# Antibody substitutions against a Dietzia DUF3558 family protein

The target, a DUF3558 family protein from Dietzia: MGVGLSGCASAGGEEEPTATTTSSASAEESGNPWDLPIEQRPALFDPCADVPADAVEQAVGAPIRLEELLTKSEPGQLQACGWSSDEVVLDLVATWKSHSDYLADPTGVVDGDGHPVGGRNALRLVDQENEPNTCRYLFFTGRGTVALTVSLATTFKTFRGHHFADACDVLQETATTLVEFLPPGDFR

The starting antibody Fv, with heavy and light chains each numbered sequentially: VH: QVQLVQSGAEVKKPGSSVKVSCKASGGTSFSYDFSWVRQAPGQGLEWMGRIDPTSGDTNYAQKFQGRVTITADKSTSTAYMELSSLRSEDTAVYYCARGEFSDIYGLIGLQYWGQGTLVTVSS VL: DIQMTQSPSSVSASVGDRVTITCRASQGIINFLAWYQQTPGKAPKLLIYAAKYRPSGVPSRFSGSGSGTDFTLTISSLQPEDFATYYCQQYYTYPGTFGPGTKVDIK

This is the structural model for those sequences.
């Protein structure tokens, strides 16, 4: 439990104390990156760097390939990584688009807010169709909003050899394996 | 809005090379992929290749592998396509196009197109 | 490489008609399918992406559907400006192949 730093740390350490510096009050460590101008925020979560390929393969239960068309690095604006198996395409996209921006965006259909996933809460988006082949969780983290999308790749929506799988059920299963690699925070 | 402006029409002899430029402006980033698509007179669209201008990575259609080179110059926001060993069947309008990446939909196809460059190959 | 086919190769239609164009991929591409409209002498214009979504400015009479290998573009009530050639393109993997096109002519 050692932390460096802060001289003043403490708790405290101290110290010292204190004091404040906080000035003014301990606000500095509670910094919400969403309150900063974008150019001053931490680097966006980089899913190609931070999510092991083995974890993605475990999540989908089949061999995977990196998908160049779903992979993009635009520092400070967008970080994306995508993978596929024979049955599933899975991608992670990090941006600074906020929770309120997603609620106001008419292009996605919000299907639920506060969806529990492996100890985290997510906003769920679905396609406008009644039987969608994609489903998406958004996590509003300290390193950007992370969108995890699952798309069923085959005509019969096969997953683990079963036909007519529900993309949101597949998303729930895969997200449960992957949330441990996402940055902390819930900035809704 | 992104705009793509291409170099002007060219007349070439068989066996020579052509280099077409595509200058991007008005958008947020030069870093999205640039693709090159050609269209011979009276024919359909034919994908030739692409470049990621950030990494320099390229992919080419098999038909053009060995004859096409796509490059990018970040300092001038310009992509280039060079086609060598020209033949009369290479007479076509050559388009540059750029995709866009959406945080909701991922890659959304070729959203932005240049005006096209006619390359005529004749003896 | 993924081969793309379109049907019909051409269609003659009148203003107000409903026009349906199909596109088939040689292997599954999920929903990574775009439709483009091209009028003579002009660059192609993105009409539909991800099989069914319209970019801003595309009229609601254009709709797309399908997933996997079979896709459809529908023009619900043809307008004079819709006489053009329509191309599908898969953008699931490189090379991002186009279909051969469907020409919609005035009857």
């Amino acid at each position: 439990m050692g932390v460096g730093l802060s001289g003043c740390a403490s708790a405290g350490g101290e110290e010292e104390p204190t004091a404040t510096t906080t000035s003014s009050a301990s606000a500095e460590e509670s910094g919400n990156p969403w309150d900063l101008p974008i150019e001053q925020r931490p680097a966006l979560f980089d899913p190609c760097a931070d999510v092991p390929a083995d974890a993605v393969e475990q999540a989908v239960g089949a061999p995977i390939r990196l998908e160049e068309l779903l992979t993009k690095s635009e520092p400070g604006q967008l970080q994306a990584c995508g993978w596929s198996s024979d049955e599933v395409v899975l991608d992670l996209v990090a941006t600074w688009k906020s929770h309120s921006d997603y609620l106001a965006d008419p292009t996605g259909v919000v299907d639920g807010d506060g969806h529990p996933v492996g100890g985290r809460n997510a906003l769920r988006l679905v396609d406008q169709e009644n039987e969608p082949n994609t489903c998406r969780y958004l996590f509003f983290t300290g390193r950007g909003t992370v969108a995890l999308t699952v798309s069923l790749a085959t005509t019969f929506k096969t997953f683990r050899g079963h036909h007519f799988a529900d993309a949101c059920d597949v998303l729930q299963e895969t997200a449960t394996t992957l949330v441990e690699f996402l940055p902390p925070g819930d900035f809704r | 809005q992104v705009q793509l402006v291409q170099s002007g029409a060219e007349v070439k002899k068989p066996g020579s090379s052509v280099k077409v430029s595509c200058k991007a402006s008005g958008g947020t980033s030069f870093s999205y992929d640039f693709s090159w698509v050609r269209q011979a007179p009276g024919q359909g669209l034919e994908w030739m290749g692409r470049i990621d201008p950030t990494s320099g990575d390229t992919n080419y259609a098999q038909k053009f592998q060995g004859r096409v080179t796509i490059t990018a110059d970040k300092s001038t926001s310009t992509a280039y396509m060079e086609l060598s060993s020209l033949r009369s069947e290479d007479t076509a309008v050559y388009y540059c196009a750029r995709g866009e990446f959406s945080d909701i939909y991922g890659l959304i196809g070729l959203q932005y197109w240049g005006q096209g460059t006619l390359v005529t190959v004749s003896s | 490489d993924i081969q793309m086919t379109q049907s019909p190769s051409s269609v003659s239609a009148s203003v107000g008609d409903r026009v349906t164009i199909t596109c088939r991929a040689s292997q599954g591409i999920i929903n990574f399918l775009a439709w483009y409209q091209q009028t003579p002498g002009k660059a192609p214009k993105l009409l539909i992406y991800a099989a069914k979504y319209r970019p801003s400015g595309v009229p609601s009479r254009f709709s797309g559907s399908g997933s996997g290998t079979d896709f459809t573009l529908t023009i619900s009530s043809l307008q004079p400006e819709d006489f053009a050639t329509y191309y599908c393109q898969q953008y699931y993997t490189y090379p991002g192949t186009f279909g051969p096109g469907t020409k919609v002519d005035i009857k």

All structures and binding outcomes here are computed predictions, and none has been measured.

## Heavy Ile104→Glu

Q: In CDR-H3, heavy Ile104 rests against target Tyr102, and its backbone hydrogen-bonds to target Arg136. Is Ile104→Glu a predicted gain, loss or no change?

A: A loss, so the starting design remains the running best. Glutamate forms salt bridges with target Lys97 and Arg136 but sits near the negative Asp105. Heavy Asp103 loses its bonds to target Lys97 and Tyr102, and heavy Tyr105 its bond to target Thr107. The new charge seems to disrupt more than it adds.

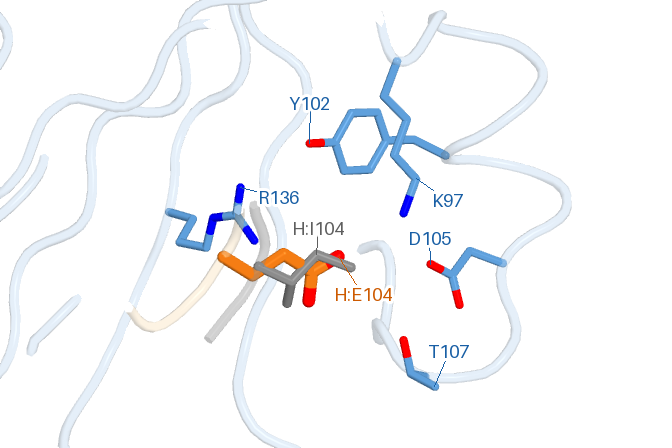
Heavy Ile104→Glu, with the old side chain gray, the new one orange, and target Lys97, Tyr102, Asp105 and Arg136 blue. Throughout, dashed lines are the polar contacts of just the one model drawn; the text counts only contacts that most of the models share.

## Light Tyr53→Lys

Q: Light Tyr53, in CDR-L2, hydrogen-bonds to target Asp127. What verdict would you give Tyr53→Lys for predicted binding?

A: Neutral; modelled binding is about flat, and tyrosine stays. The new lysine makes a salt bridge with target Asp127 while light Lys52 loses its own, so one pairing probably just replaces another.

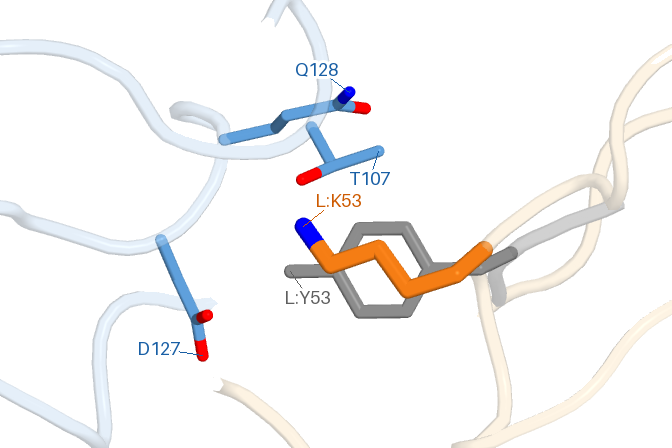
Light Tyr53→Lys with target Thr107, Asp127 and Gln128.

## Heavy Phe101→Ile

Q: Heavy Phe101, in CDR-H3, nestles among target Leu70, Lys72, Leu78 and Ala80. Evaluate Phe101→Ile: is the predicted binder better, worse or equivalent?

A: Far worse, and phenylalanine stays. The variant cannot be placed reliably on the target. Isoleucine is also hydrophobic, but probably cannot fill this patch as the broad, flat ring does.

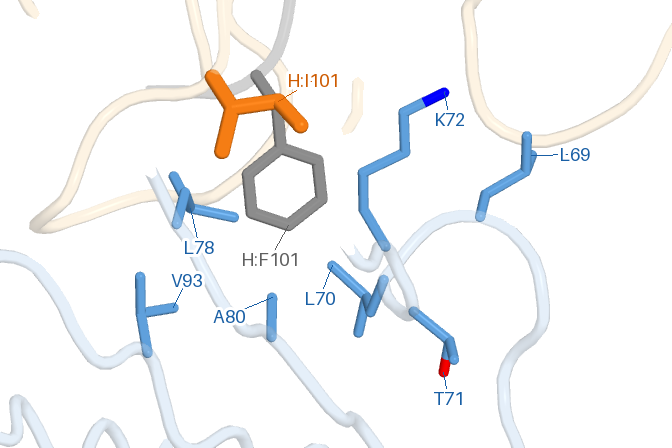
Heavy Phe101→Ile with target Leu70, Lys72, Leu78 and Ala80.

## Light Ile30→Ala

Q: Light Ile30, in CDR-L1, leans on target Val89 and Ala153. Should Ile30→Ala bring a gain, a loss or no change in computed binding?

A: A gain, making this the running best. Alanine gives up target Val89, still touches Ala153, and forms a backbone-to-backbone hydrogen bond with it. A smaller side chain likely lets the two main chains meet.

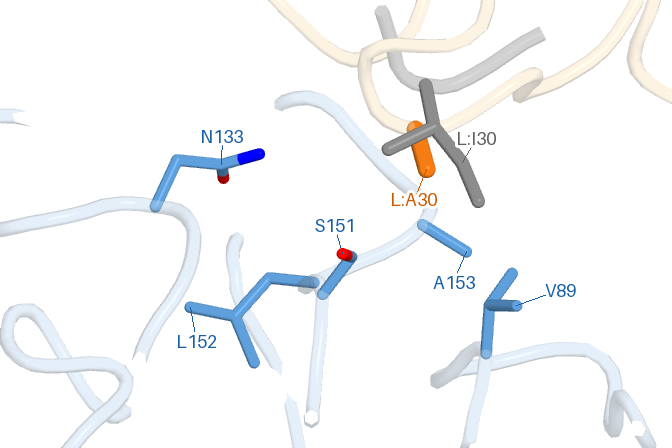
Light Ile30→Ala with target Val89 and Ala153.

## Heavy Asp103→Arg

Q: Heavy Asp103, in CDR-H3, pairs with target Lys97, bonds to Tyr102 through the backbone, and lies near Asp105. What is your verdict on Asp103→Arg?

A: Strongly unfavourable; predicted binding falls sharply, and aspartate stays. No reliable binding arrangement emerges. Reversing the charge presumably turns attraction to target Lys97 into repulsion, while adding bulk.

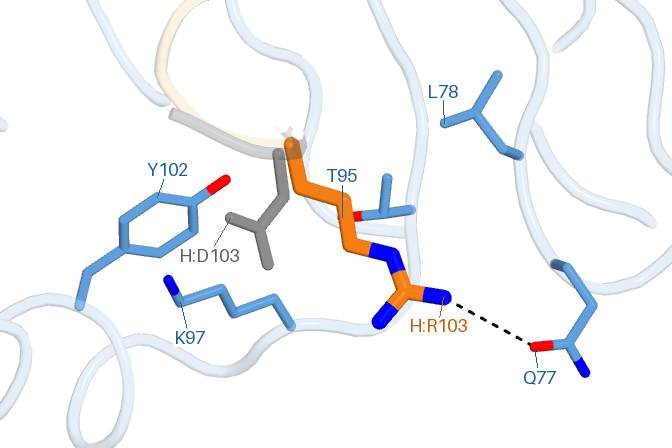
Heavy Asp103→Arg with target Thr95, Lys97 and Tyr102.

## Heavy Leu107→Asn

Q: Heavy Leu107, in CDR-H3, lies against target Leu69 and Leu70. Does Leu107→Asn model as a better, worse or equivalent binder?

A: A better binder, and the new running best. Asparagine hydrogen-bonds to the backbone of target Leu69, apparently outweighing the lost hydrophobic contact. Even a leucine-rich loop offers polar main-chain atoms.

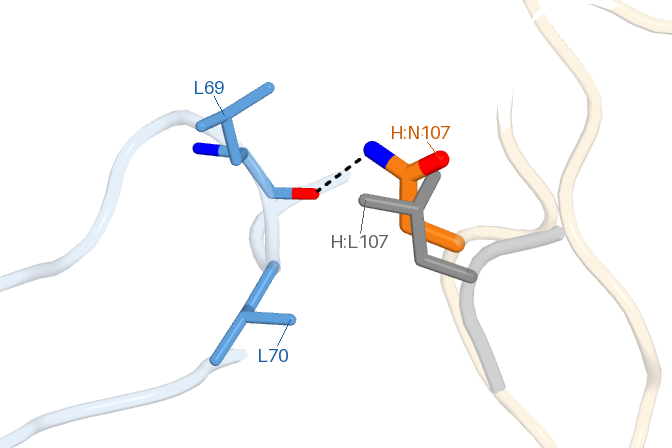
Heavy Leu107→Asn with target Leu69 and Leu70.

## Light Gly28→Asp

Q: Light Gly28, in CDR-L1, only grazes target Ala153 and Thr154. Predicted gain, loss or no change from Gly28→Asp?

A: A large loss, so glycine stays. The complex becomes too uncertain to describe. Glycine's sparse contacts do not explain this, though the loop may need its flexibility or lack room for a side chain.

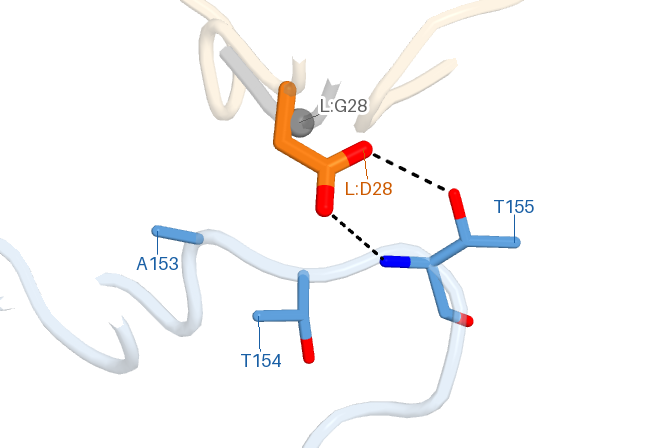
Light Gly28→Asp with target Ala153, Thr154 and Thr155.

## Heavy Ile104→Leu

Q: Heavy Ile104 now touches target Tyr102 and Arg136, with a backbone bond to the latter. How would you judge Ile104→Leu for binding?

A: Favourable; predicted binding goes up, and this becomes the running best. Leucine keeps those contacts and reaches target Leu125, while heavy Asn107 settles against target Leu69. Branching farther from the backbone may fit better, without introducing a charge.

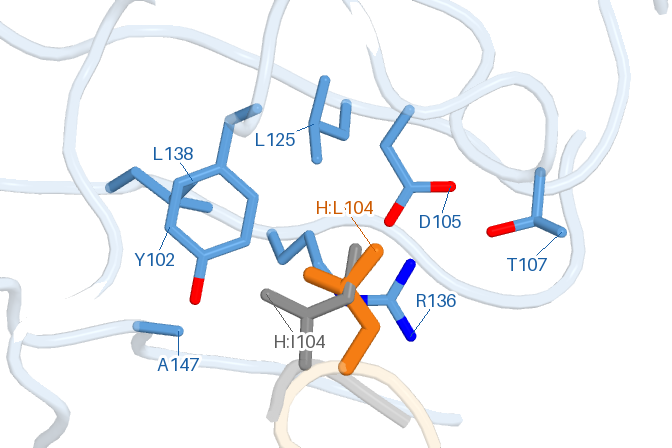
Heavy Ile104→Leu with target Tyr102, Leu125 and Arg136.

## Heavy Tyr32→Gly, heavy Tyr105→Arg and light Tyr94→Trp

Q: Heavy Tyr32 (CDR-H1) rests on target Lys72. Heavy Tyr105 (CDR-H3) touches target Thr107 and Arg136 and bonds to the Thr107 backbone. Light Tyr94 (CDR-L3) covers target Glu68 and Leu69. Evaluate Tyr32→Gly, Tyr105→Arg and Tyr94→Trp together: better, worse or equivalent?

A: A worse predicted binder, and none is kept. Glycine hardly reaches target Lys72, arginine holds Thr107 but brings a positive charge near Arg136, and tryptophan adds a hydrogen bond to Glu68. Lost packing and repulsion are plausible costs, but cannot be separated.

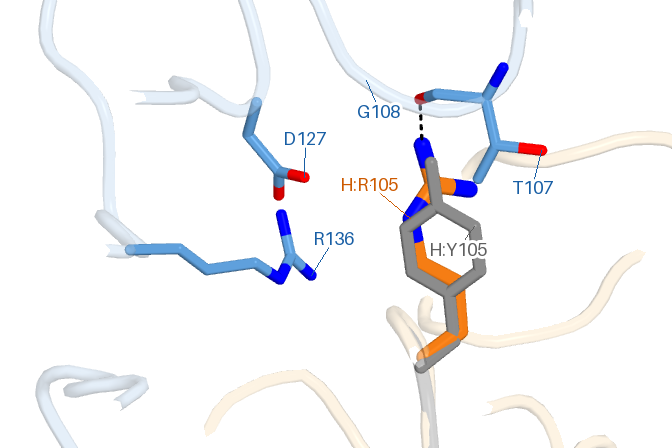
Heavy Tyr105→Arg with target Thr107 and Arg136.

## Heavy Tyr32→Glu, heavy Asp103→Glu and light Ala30→Val

Q: Heavy Tyr32 touches target Lys72, heavy Asp103 bonds to target Lys97 and Tyr102, and light Ala30 bonds to the target Ala153 backbone. Gain, loss or no change from Tyr32→Glu, Asp103→Glu and Ala30→Val?

A: A predicted loss, and the running best stands. Heavy Glu32 pairs with target Lys72 but lies near Glu74. Heavy Glu103 keeps target Lys97, loses Tyr102 and sits near Asp105. Valine touches target Val89 and Ala153 without the backbone bond, and light Thr69 releases target Thr155. Any of these could contribute.

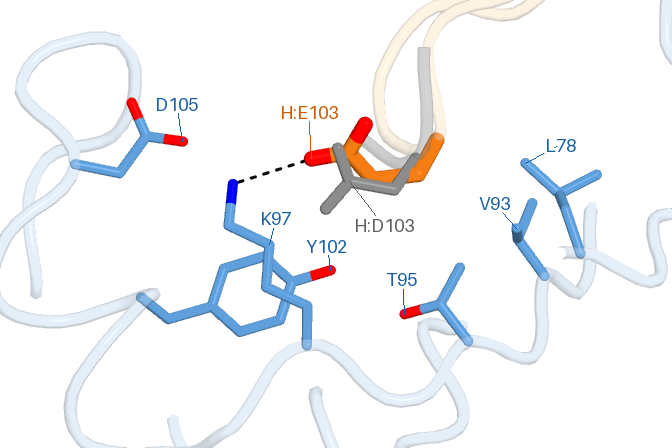
Heavy Asp103→Glu with target Lys97, Tyr102 and Asp105.

## Light Phe32→Asp, Tyr53→Ala and Tyr91→Val

Q: Light Phe32 (CDR-L1) sits on target Leu70 and Val89. Light Tyr53 now only brushes target Thr107 and Asp127, and light Tyr91 (CDR-L3) skims target Leu69. What verdict do Phe32→Asp, Tyr53→Ala and Tyr91→Val earn?

A: Strongly unfavourable; modelled binding drops steeply, and all are discarded. None of the new residues keeps a stable contact, and the antibody shifts, breaking heavy-chain bonds to target Lys72 and Lys97. Aspartate is a poor match for a hydrophobic patch, though its share of the loss is unknown.

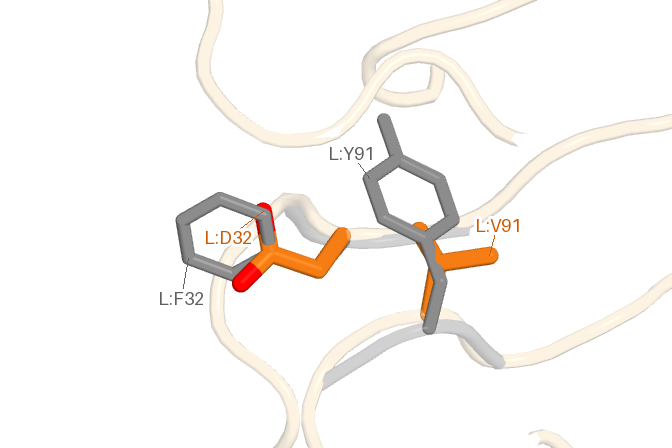
Light Phe32→Asp and Tyr91→Val, with the old binder overlaid on the new pose and no target residue near enough to draw.

## Light Gly28→Phe

Q: Light Gly28 makes only glancing contact with target Ala153. Is Gly28→Phe expected to give a better, worse or equivalent binder?

A: A worse binder, so glycine stays. The ring lies against target Ala153, but light Ala30 loses its backbone bond there and light Phe32 loses target Val89. Together with the aspartate variant, this suggests that a side chain here unsettles the loop.

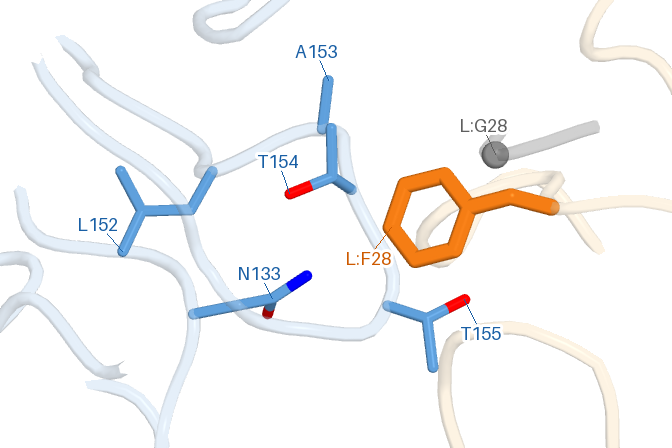
Light Gly28→Phe with target Ala153, Thr154 and Thr155.

## Light Tyr92→Leu

Q: Light Tyr92, in CDR-L3, contacts target Val89. Is Tyr92→Leu a computed gain, loss or no change?

A: A gain, and it joins the running best. Leucine keeps target Val89 and adds Glu67, which now also hydrogen-bonds to light Thr93. The more compact side chain may let the loop sit closer.

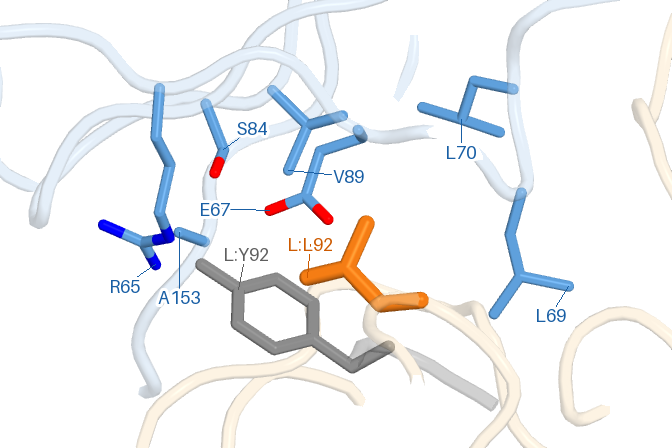
Light Tyr92→Leu with target Glu67 and Val89.

## Light Ala30→Gln

Q: Light Ala30 shares a backbone hydrogen bond with target Ala153. What verdict would you give Ala30→Gln?

A: Strongly unfavourable; predicted binding goes far down, and alanine stays. Glutamine touches target Val89 and Ala153, but light residues 29 and 30 both lose their backbone bonds to Ala153. Like isoleucine and valine, it probably holds the main chains apart.

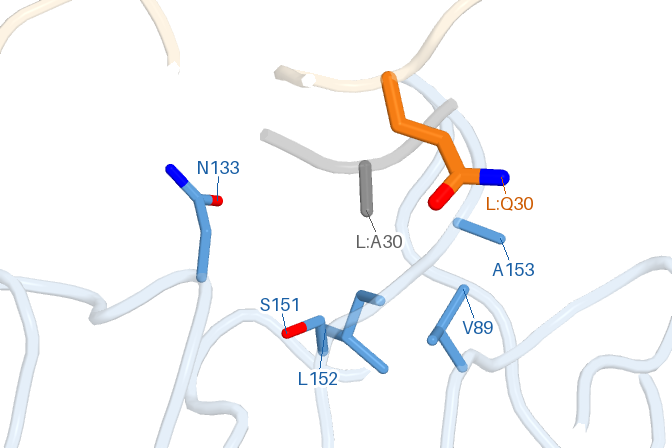
Light Ala30→Gln with target Val89 and Ala153.

## Heavy Ser102→Asp

Q: Heavy Ser102, in CDR-H3, has no lasting contact with the target. Evaluate Ser102→Asp: better, worse or equivalent?

A: About equivalent in the prediction, and serine is retained. Aspartate finds no partner either, which likely explains why its charge matters little.

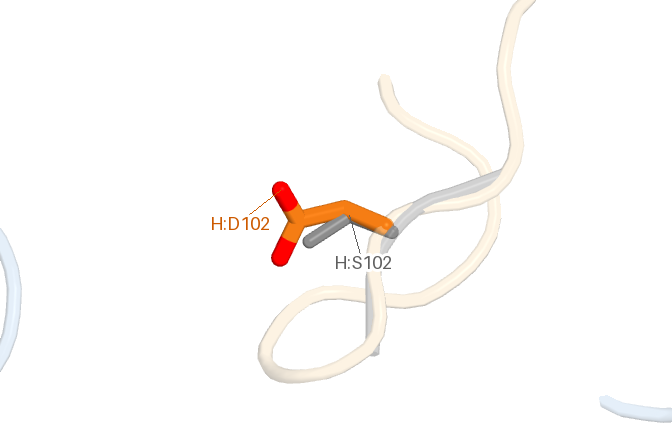
Heavy Ser102→Asp, with no target residue near enough to draw.

## Heavy Leu104→Gln, heavy Tyr105→His and light Tyr94→Leu

Q: Heavy Leu104 touches target Tyr102 and Arg136, heavy Tyr105 bonds to the side chain and backbone of target Thr107, and light Tyr94 covers target Glu68 and Leu69. Gain, loss or no change from Leu104→Gln, Tyr105→His and Tyr94→Leu?

A: A predicted gain, and all three enter the running best. Glutamine touches target Tyr102 and Asp105 and keeps the backbone bond to Arg136. Histidine still bonds to target Thr107, and leucine preserves Glu68 and Leu69. Heavy Tyr32 gains contact with target Glu74, and light Leu92 with target Leu70. The overall fit may be closer, but no single substitution can take the credit.

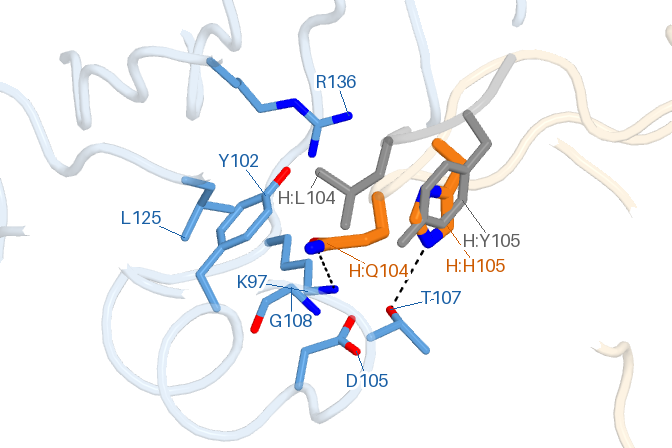
Heavy Leu104→Gln and Tyr105→His with target Tyr102, Asp105, Thr107 and Arg136.

## Heavy Tyr32→Pro, heavy Ser102→Asn and light Ala30→Arg

Q: Heavy Tyr32 rests on target Lys72 and bonds to Glu74, heavy Ser102 grazes target Leu78, and light Ala30 bonds to the target Ala153 backbone. What is your verdict on Tyr32→Pro, Ser102→Asn and Ala30→Arg?

A: Strongly unfavourable; computed binding falls a long way, and none is kept. Proline scarcely reaches target Lys72, and asparagine only skims Leu78. Arginine gains a salt bridge with target Asp91, but the backbone bonds to Ala153 disappear. Heavy Arg50 and Asp52 also lose their salt bridges to target Glu68 and Lys72. Bulk at light 30 and the missing heavy-chain ring are both plausible causes.

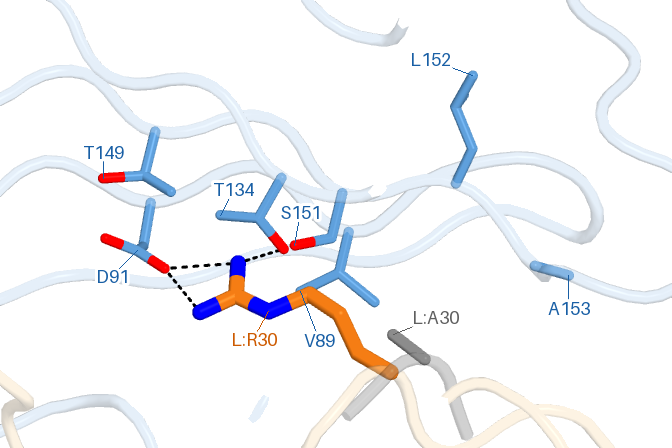
Light Ala30→Arg with target Val89, Asp91, Ser151 and Ala153.

## What this target wants

The best design overall carries heavy Ile104→Gln, Tyr105→His and Leu107→Asn, with light Ile30→Ala, Tyr92→Leu and Tyr94→Leu. It is predicted to bind far better than the starting design, with a confidently modelled interface.

Its sequence: VH: QVQLVQSGAEVKKPGSSVKVSCKASGGTSFSYDFSWVRQAPGQGLEWMGRIDPTSGDTNYAQKFQGRVTITADKSTSTAYMELSSLRSEDTAVYYCARGEFSDQHGNIGLQYWGQGTLVTVSS VL: DIQMTQSPSSVSASVGDRVTITCRASQGIANFLAWYQQTPGKAPKLLIYAAKYRPSGVPSRFSGSGSGTDFTLTISSLQPEDFATYYCQQYLTLPGTFGPGTKVDIK

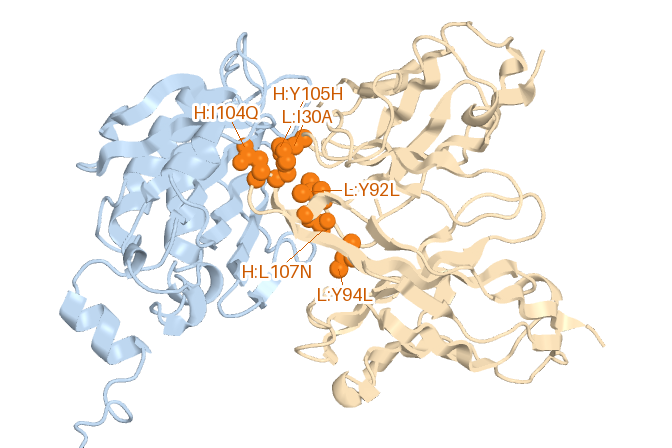
The whole final complex, with the target pale blue, the binder pale orange and the side chains that differ from the start as orange spheres.

In the heavy chain, the predictions favour an aromatic ring at 101 against target Leu70, Lys72, Leu78 and Ala80, aspartate at 103 facing target Lys97, and asparagine at 107 for the target Leu69 backbone. They prefer an uncharged residue at 104, whether leucine or, in combination, glutamine, while tyrosine or histidine at 105 holds target Thr107. Heavy Tyr32, Asp33 and Asp52 surround target Lys72, and heavy Arg50 pairs with target Glu68.

In the light chain, they favour glycine at 28 and alanine at 30, apparently so that the backbone can bond to target Ala153. Hydrophobic side chains at 32, 92 and 94 cover target Leu69, Leu70 and Val89.

They argue against bulk at light 28 and 30, charge reversal at heavy 103, and stripping rings from heavy 101 or, on evidence from combined substitutions, heavy 32 and light 32. No variant that adds a salt bridge at a substituted position improves predicted binding, and each gives up existing contacts along the way.